Client: The target is a HIRAN domain-containing protein, with this sequence: MNYITIVATHQFFGTDIFKVGQILTGVKEPENSYDSEAIKVVTESDVPCGYIANSVHTVAKGCHSAGRIYDSFENRVKMKVLFIVKNVVIAEIL

The starting minibinder has this sequence: MTAAEIAMREMDSAIANMATPRRRRELIGIILSLLGELFDEFPPAQQRAVRRYMRRLRRLRRELQ

The predicted pose of the binder on its target:
Amino acid sequence: MNYITIVATHQFFGTDIFKVGQILTGVKEPENSYDSEAIKVVTESDVPCGYIANSVHTVAKGCHSAGRIYDSFENRVKMKVLFIVKNVVIAEIL
Amino acid sequence: MTAAEIAMREMDSAIANMATPRRRRELIGIILSLLGELFDEFPPAQQRAVRRYMRRLRRLRRELQ
């Protein structure tokens, strides 16, 4: 099962906007000059709210990195928020 | 409710919603690792409750094996 960590939320709205059970979309961002495996997280209204973690320092132990799941979908993938603790959001790829 | 109590209730709900014992064990592992990493970030007043919750989760994970 694909658990992932949503990070970089400080660059957007922080973690207070996430709710348990919320459906979000991961969108590949191949033009990202810092990470060619970047997957941006957007709300149902396509509002950016974070990124799927892709480094050993940000991926919660037991979760898959963005790079690990990158080739499992074409451009967009749905996820469901499981829980939020401090500044960490854990979600499951659907 | 405290922030820790809200988070622990969300975690319990996520565990309960897993379809199989194997998936529950996996999620408990993720939660225990996260709470260990984040423990010192909780206010001291909440740490006793977090520690008790982690002990309960360790016991549950053993029972699910």

Consultant: All structures and outcomes here are computed predictions, and real binding may differ.

Client: The first design is I30→A, in the binder's second helix. I30 rests against target Y3, G62 and C63. What happens?

Consultant: The calculation strongly disfavors it and cannot place the binder with confidence. Alanine is probably too short to cover that patch.

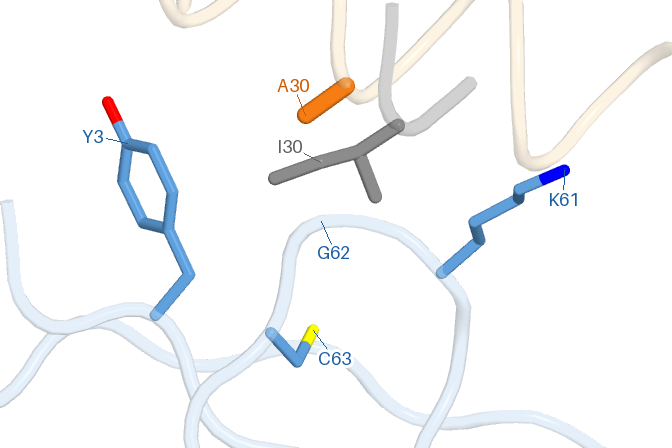
Binder I30→A, with the old side chain gray, the new one orange, and target Y3, K61, G62 and C63 blue. Throughout, dashed lines are the polar contacts of just the one model drawn; the text follows the consensus of the predictions, so the two can differ.

Client: What about E26→Q in the same helix, where the glutamate only grazes target M1 and Y3?

Consultant: That is predicted to be neutral. Glutamine settles against target Y3, apparently adding little, so the starting sequence remains the working design.

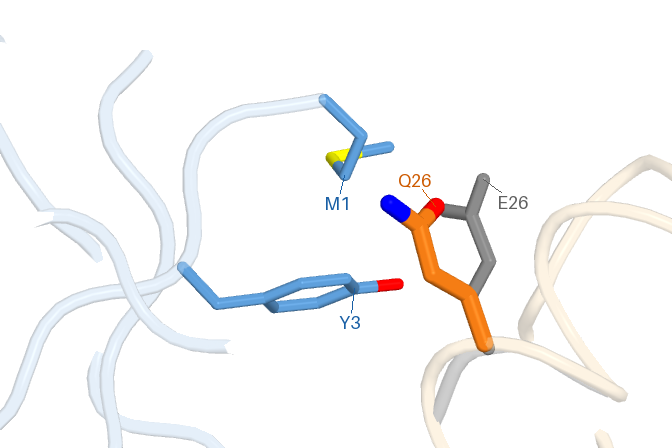
E26→Q beside target M1 and Y3.

Client: Binder I31, also in helix 2, touches target F83. How does I31→W fare?

Consultant: It is predicted to be highly deleterious. No reliable binding arrangement emerges, perhaps because the bulky indole ring has no room.

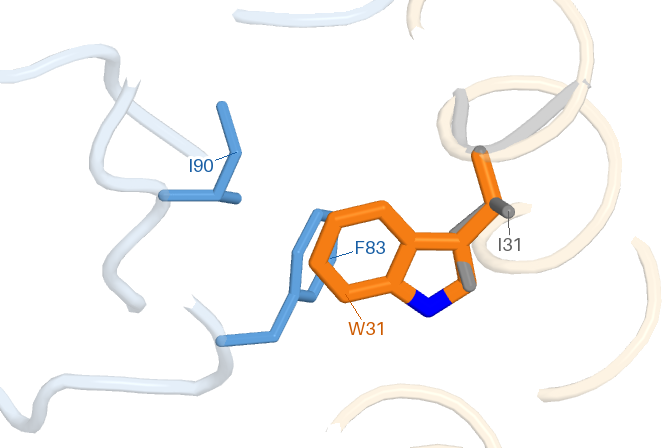
I31→W overlaid on the working design's pose, with target F83 and I90.

Client: Next come I30→T, I31→V, S33→Q and E41→L together. Besides the isoleucines' contacts, binder S33 touches target K61, and binder E41 makes a backbone hydrogen bond to target K86.

Consultant: The modelled interface deteriorates sharply, and the binder's position becomes uncertain. Reduced hydrophobic packing at binder position 30 may contribute, but no single substitution can be blamed.

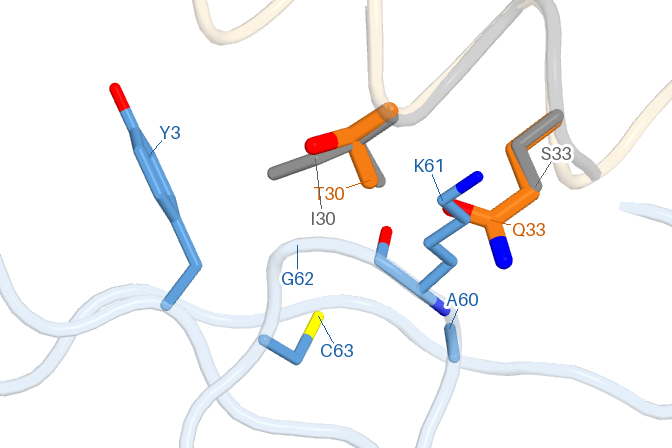
I30→T and S33→Q overlaid on the working design's pose, with target Y3, A60, K61, G62 and C63.

Client: In helix 1, binder E10 lies against target V20 and F83 and hydrogen-bonds to the backbone of target I84. What does E10→Q do?

Consultant: It is predicted to boost binding greatly and joins the working design. Glutamine keeps those contacts, while binder R23 gains a backbone hydrogen bond to target Y3. A neutral amide is probably less costly to bury beside hydrophobic residues than a charged carboxylate.

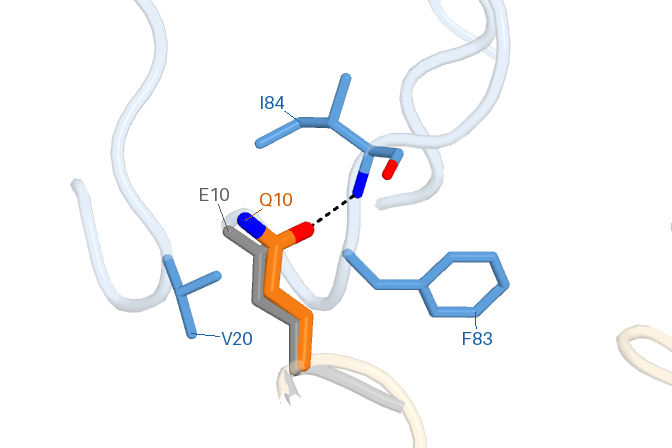
E10→Q with target V20, F83 and I84.

Client: And M11→I next door, where methionine contacts target F83 and V85?

Consultant: This is heavily disfavored by the calculation, which finds no dependable complex. Isoleucine branches near the backbone and may lack methionine's flexible reach.

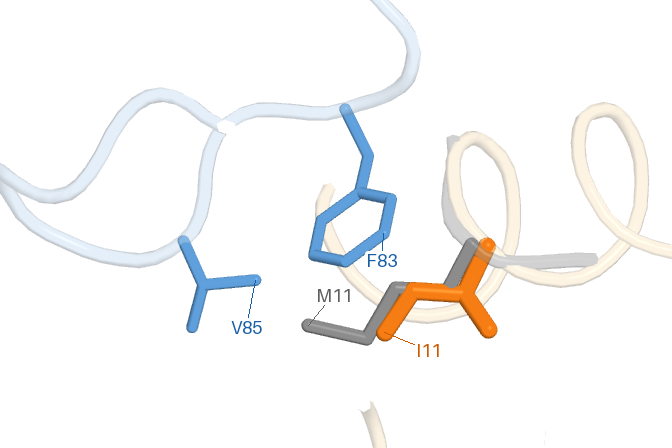
M11→I near target F83 and V85.

Client: Another design combines Q10→D, M18→P, L27→V and L38→H. Q10 has the contacts just described, loop residue M18 and helix 2 residue L27 touch target Y3, and L38 meets target V85 and K86.

Consultant: The set is predicted to diminish binding markedly. Aspartate keeps only target V20, proline leaves target Y3 while valine stays on it, and histidine loses target V85, as does binder A7. Binder R23 trades its bond to target Y3 for a salt bridge with target E92, and binder E26 now touches and hydrogen-bonds to that tyrosine. The short, charged aspartate is a plausible culprit, though the effects are entangled.

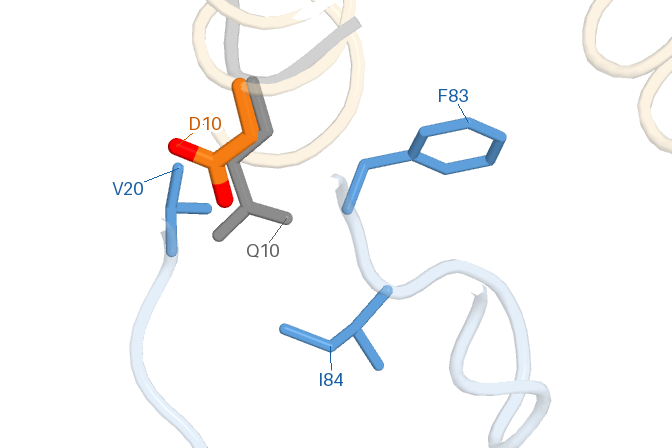
Q10→D with target V20, F83 and I84.

Client: What if binder I31, against target F83, becomes its isomer through I31→L?

Consultant: The modelled interface deteriorates severely, leaving no trustworthy placement. Size is unchanged, so leucine's branching may put bulk where space is tight.

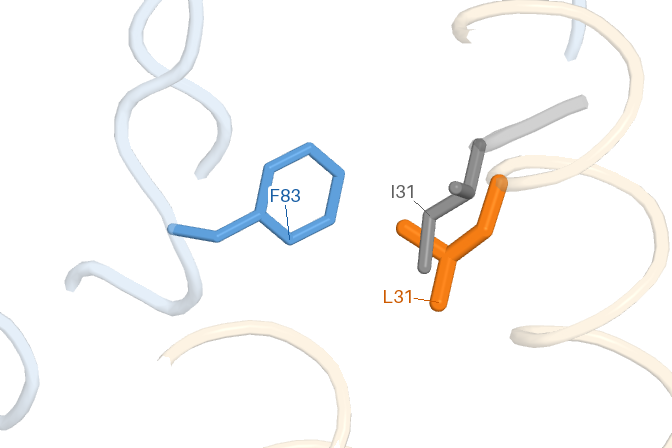
I31→L beside target F83.

Client: Binder L34, midway along helix 2, nestles among target A60, F83, V88 and I90. How about L34→Y?

Consultant: Tyrosine is predicted to be very deleterious, and the binder no longer docks convincingly. This hydrophobic patch probably cannot accommodate a larger ring with a polar hydroxyl.

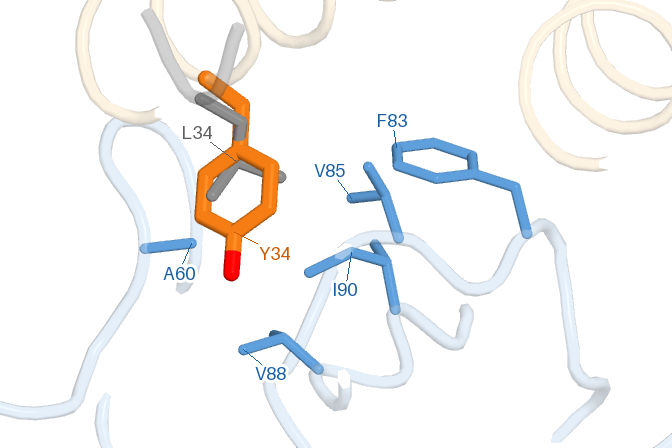
L34→Y among target A60, F83, V85, V88 and I90.

Client: Binder A7 in helix 1 touches target V85. What follows from A7→L?

Consultant: Predicted binding diminishes steeply, with no well-defined complex. The helix likely passes too close to the target's strand to fit leucine.

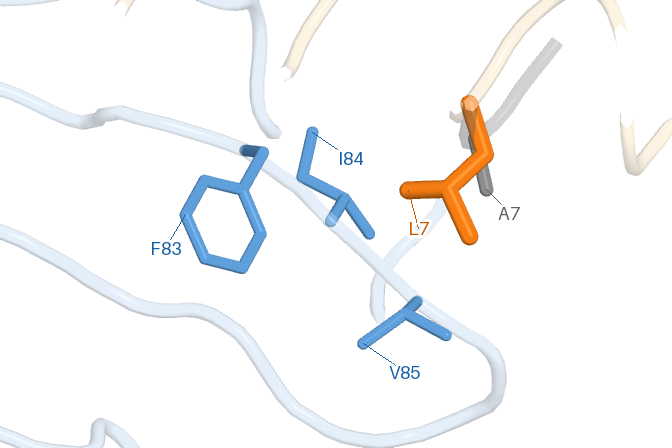
A7→L near target F83, I84 and V85.

Client: And E41→Q, at the end of helix 2, where glutamate has that backbone hydrogen bond to target K86?

Consultant: It is disfavored by the calculation. The bond survives, while binder R23 exchanges its bond to target Y3 for a salt bridge with target E92. Removing a negative charge near the target's lysine may cost some attraction, but the local contacts do not explain the result.

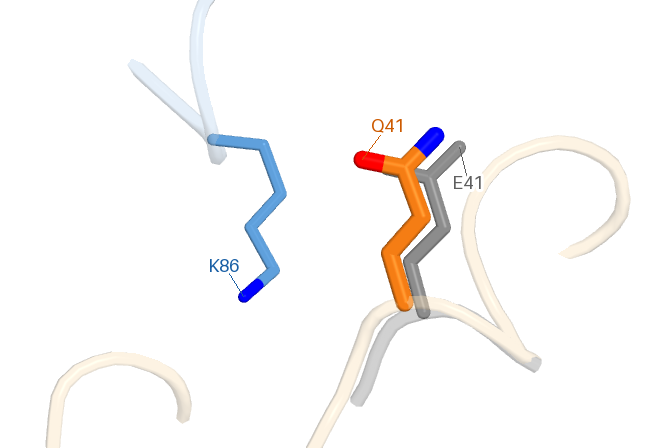
E41→Q beside target K86.

Client: Consider M11→D, R23→V, I31→F and F42→E. On the target side, the methionine touches F83 and V85, the arginine M1 and Y3, the isoleucine F83, and the loop phenylalanine K86.

Consultant: Together they are predicted to be strongly deleterious, and the binding geometry is unresolved. A charge against hydrophobic residues or crowding at binder position 31 could each contribute.

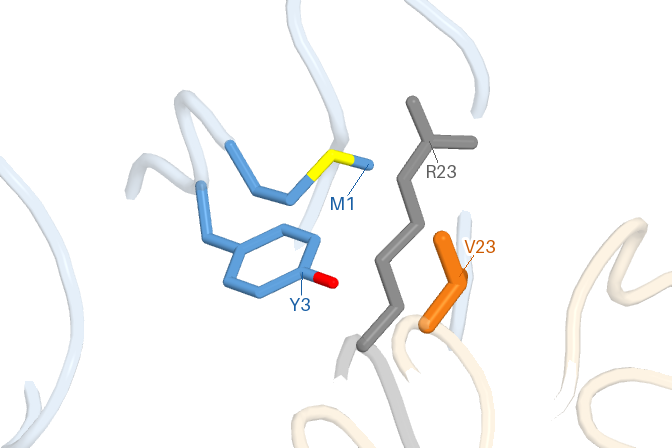
R23→V with target M1 and Y3.

Client: What does L38→H do alone, replacing the helix 2 leucine that meets target V85 and K86?

Consultant: The modelled interface deteriorates greatly. Histidine retains target K86 but loses V85, suggesting that a polar ring is a poor replacement for leucine's hydrophobic contact.

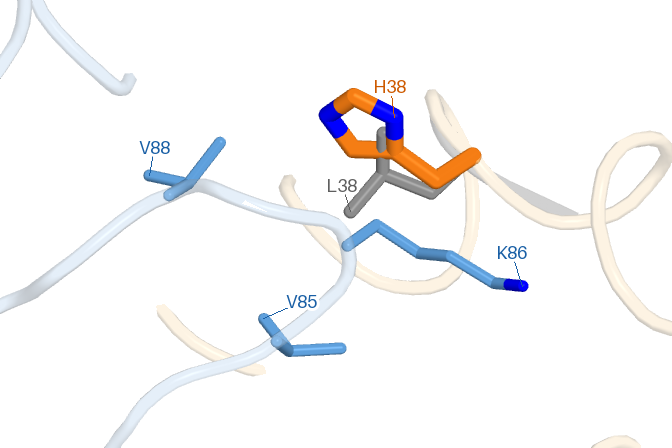
L38→H near target V85, K86 and V88.

Client: How about A7→S, at the alanine facing target V85?

Consultant: Serine is predicted to be beneficial and enters the working design alongside Q10. It keeps target V85 and adds a hydrogen bond to the backbone of target I84. That bond, from a side chain still small enough to fit, seems to outweigh two losses: binder R23's bond to target Y3 and binder I30's contact with target C63.

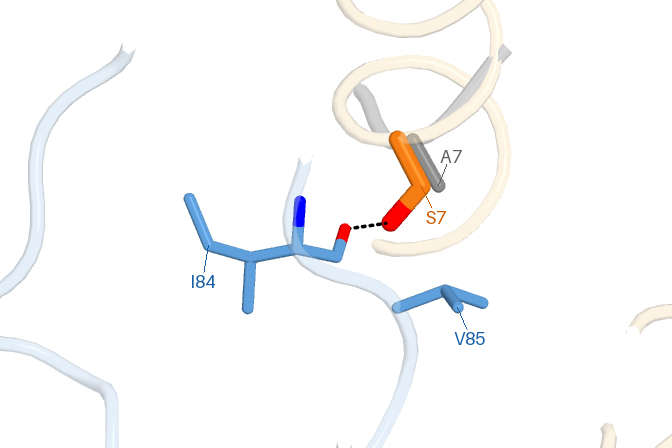
A7→S with target I84 and V85.

Client: Now take S7→V, Q10→M, E26→L and F42→A. The serine and glutamine both bond to target I84's backbone, the glutamate skims target M1 and Y3, and the phenylalanine touches target V85 and K86.

Consultant: The calculation disfavors this by a wide margin and gives no credible placement. Neither valine nor methionine can reproduce those side-chain hydrogen bonds, a likely cause that this combination cannot isolate.

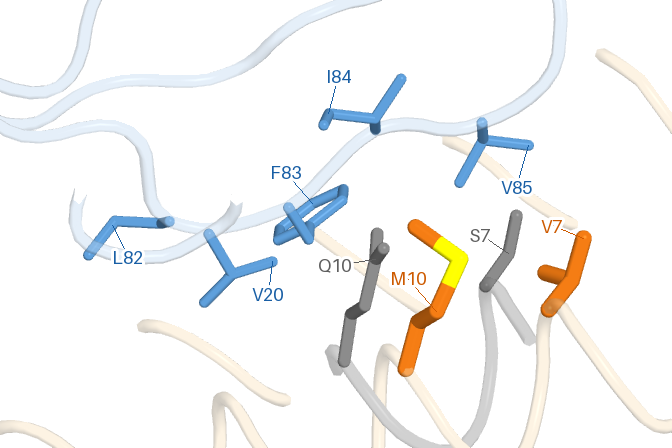
Q10→M and S7→V with target V20, L82, F83, I84 and V85.

Client: What of A3→E, R23→D, I31→A and S33→N? In the working design, A3 in helix 1 has no consistent contact, R23 touches target M1, I31 meets target F83, and S33 just brushes target K61.

Consultant: The modelled interface improves, and all four are carried forward. Binder E3 forms a salt bridge with target K86, D23 keeps target M1 and makes a backbone hydrogen bond to target Y3, and binder N33 lies against target K61, bonding to its backbone. Binder A31 hardly reaches target F83, but binder L27 now meets target L82 and F83, and binder M18 touches target Y3. Alanine may let the helix settle closer, although credit belongs to the whole set.

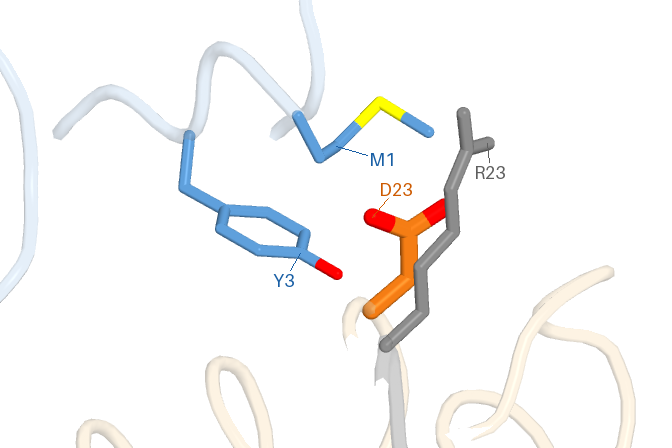
R23→D beside target M1 and Y3.

Client: Which design is best overall?

Consultant: That last one, which the calculation favors far above the start. It carries A3→E, A7→S, E10→Q, R23→D, I31→A and S33→N: MTEAEISMRQMDSAIANMATPRDRRELIGIALNLLGELFDEFPPAQQRAVRRYMRRLRRLRRELQ

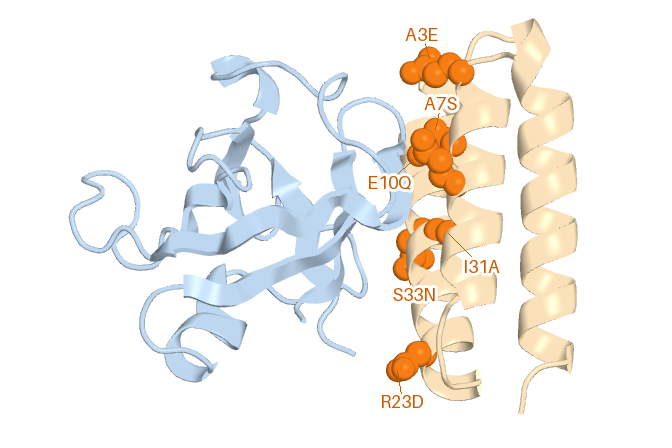
The final complex, with the target pale blue, the binder pale orange, and side chains that differ from the start as orange spheres.

Client: So what does this target want from a binder?

Consultant: The predictions favor a closely fitted hydrophobic core. Binder M11, L34 and L38 cover the target surface around F83 and V85, while binder I30 covers target Y3, G62 and C63. Beside that core, they favor neutral hydrogen-bonding side chains facing target I84's backbone: a small serine at binder position 7 and glutamine at 10.

At the rim, binder E3 and E37 pair with target K86 and K61 respectively, and binder N33 bonds to the target's backbone, though none of these is assessed alone. Glutamate is preferred to glutamine at binder position 41.

Within the binder, the predictions argue against bulk at 7, tryptophan or leucine at 31, shrinking 30 to alanine, isoleucine at 11, and polar rings at 34 or 38.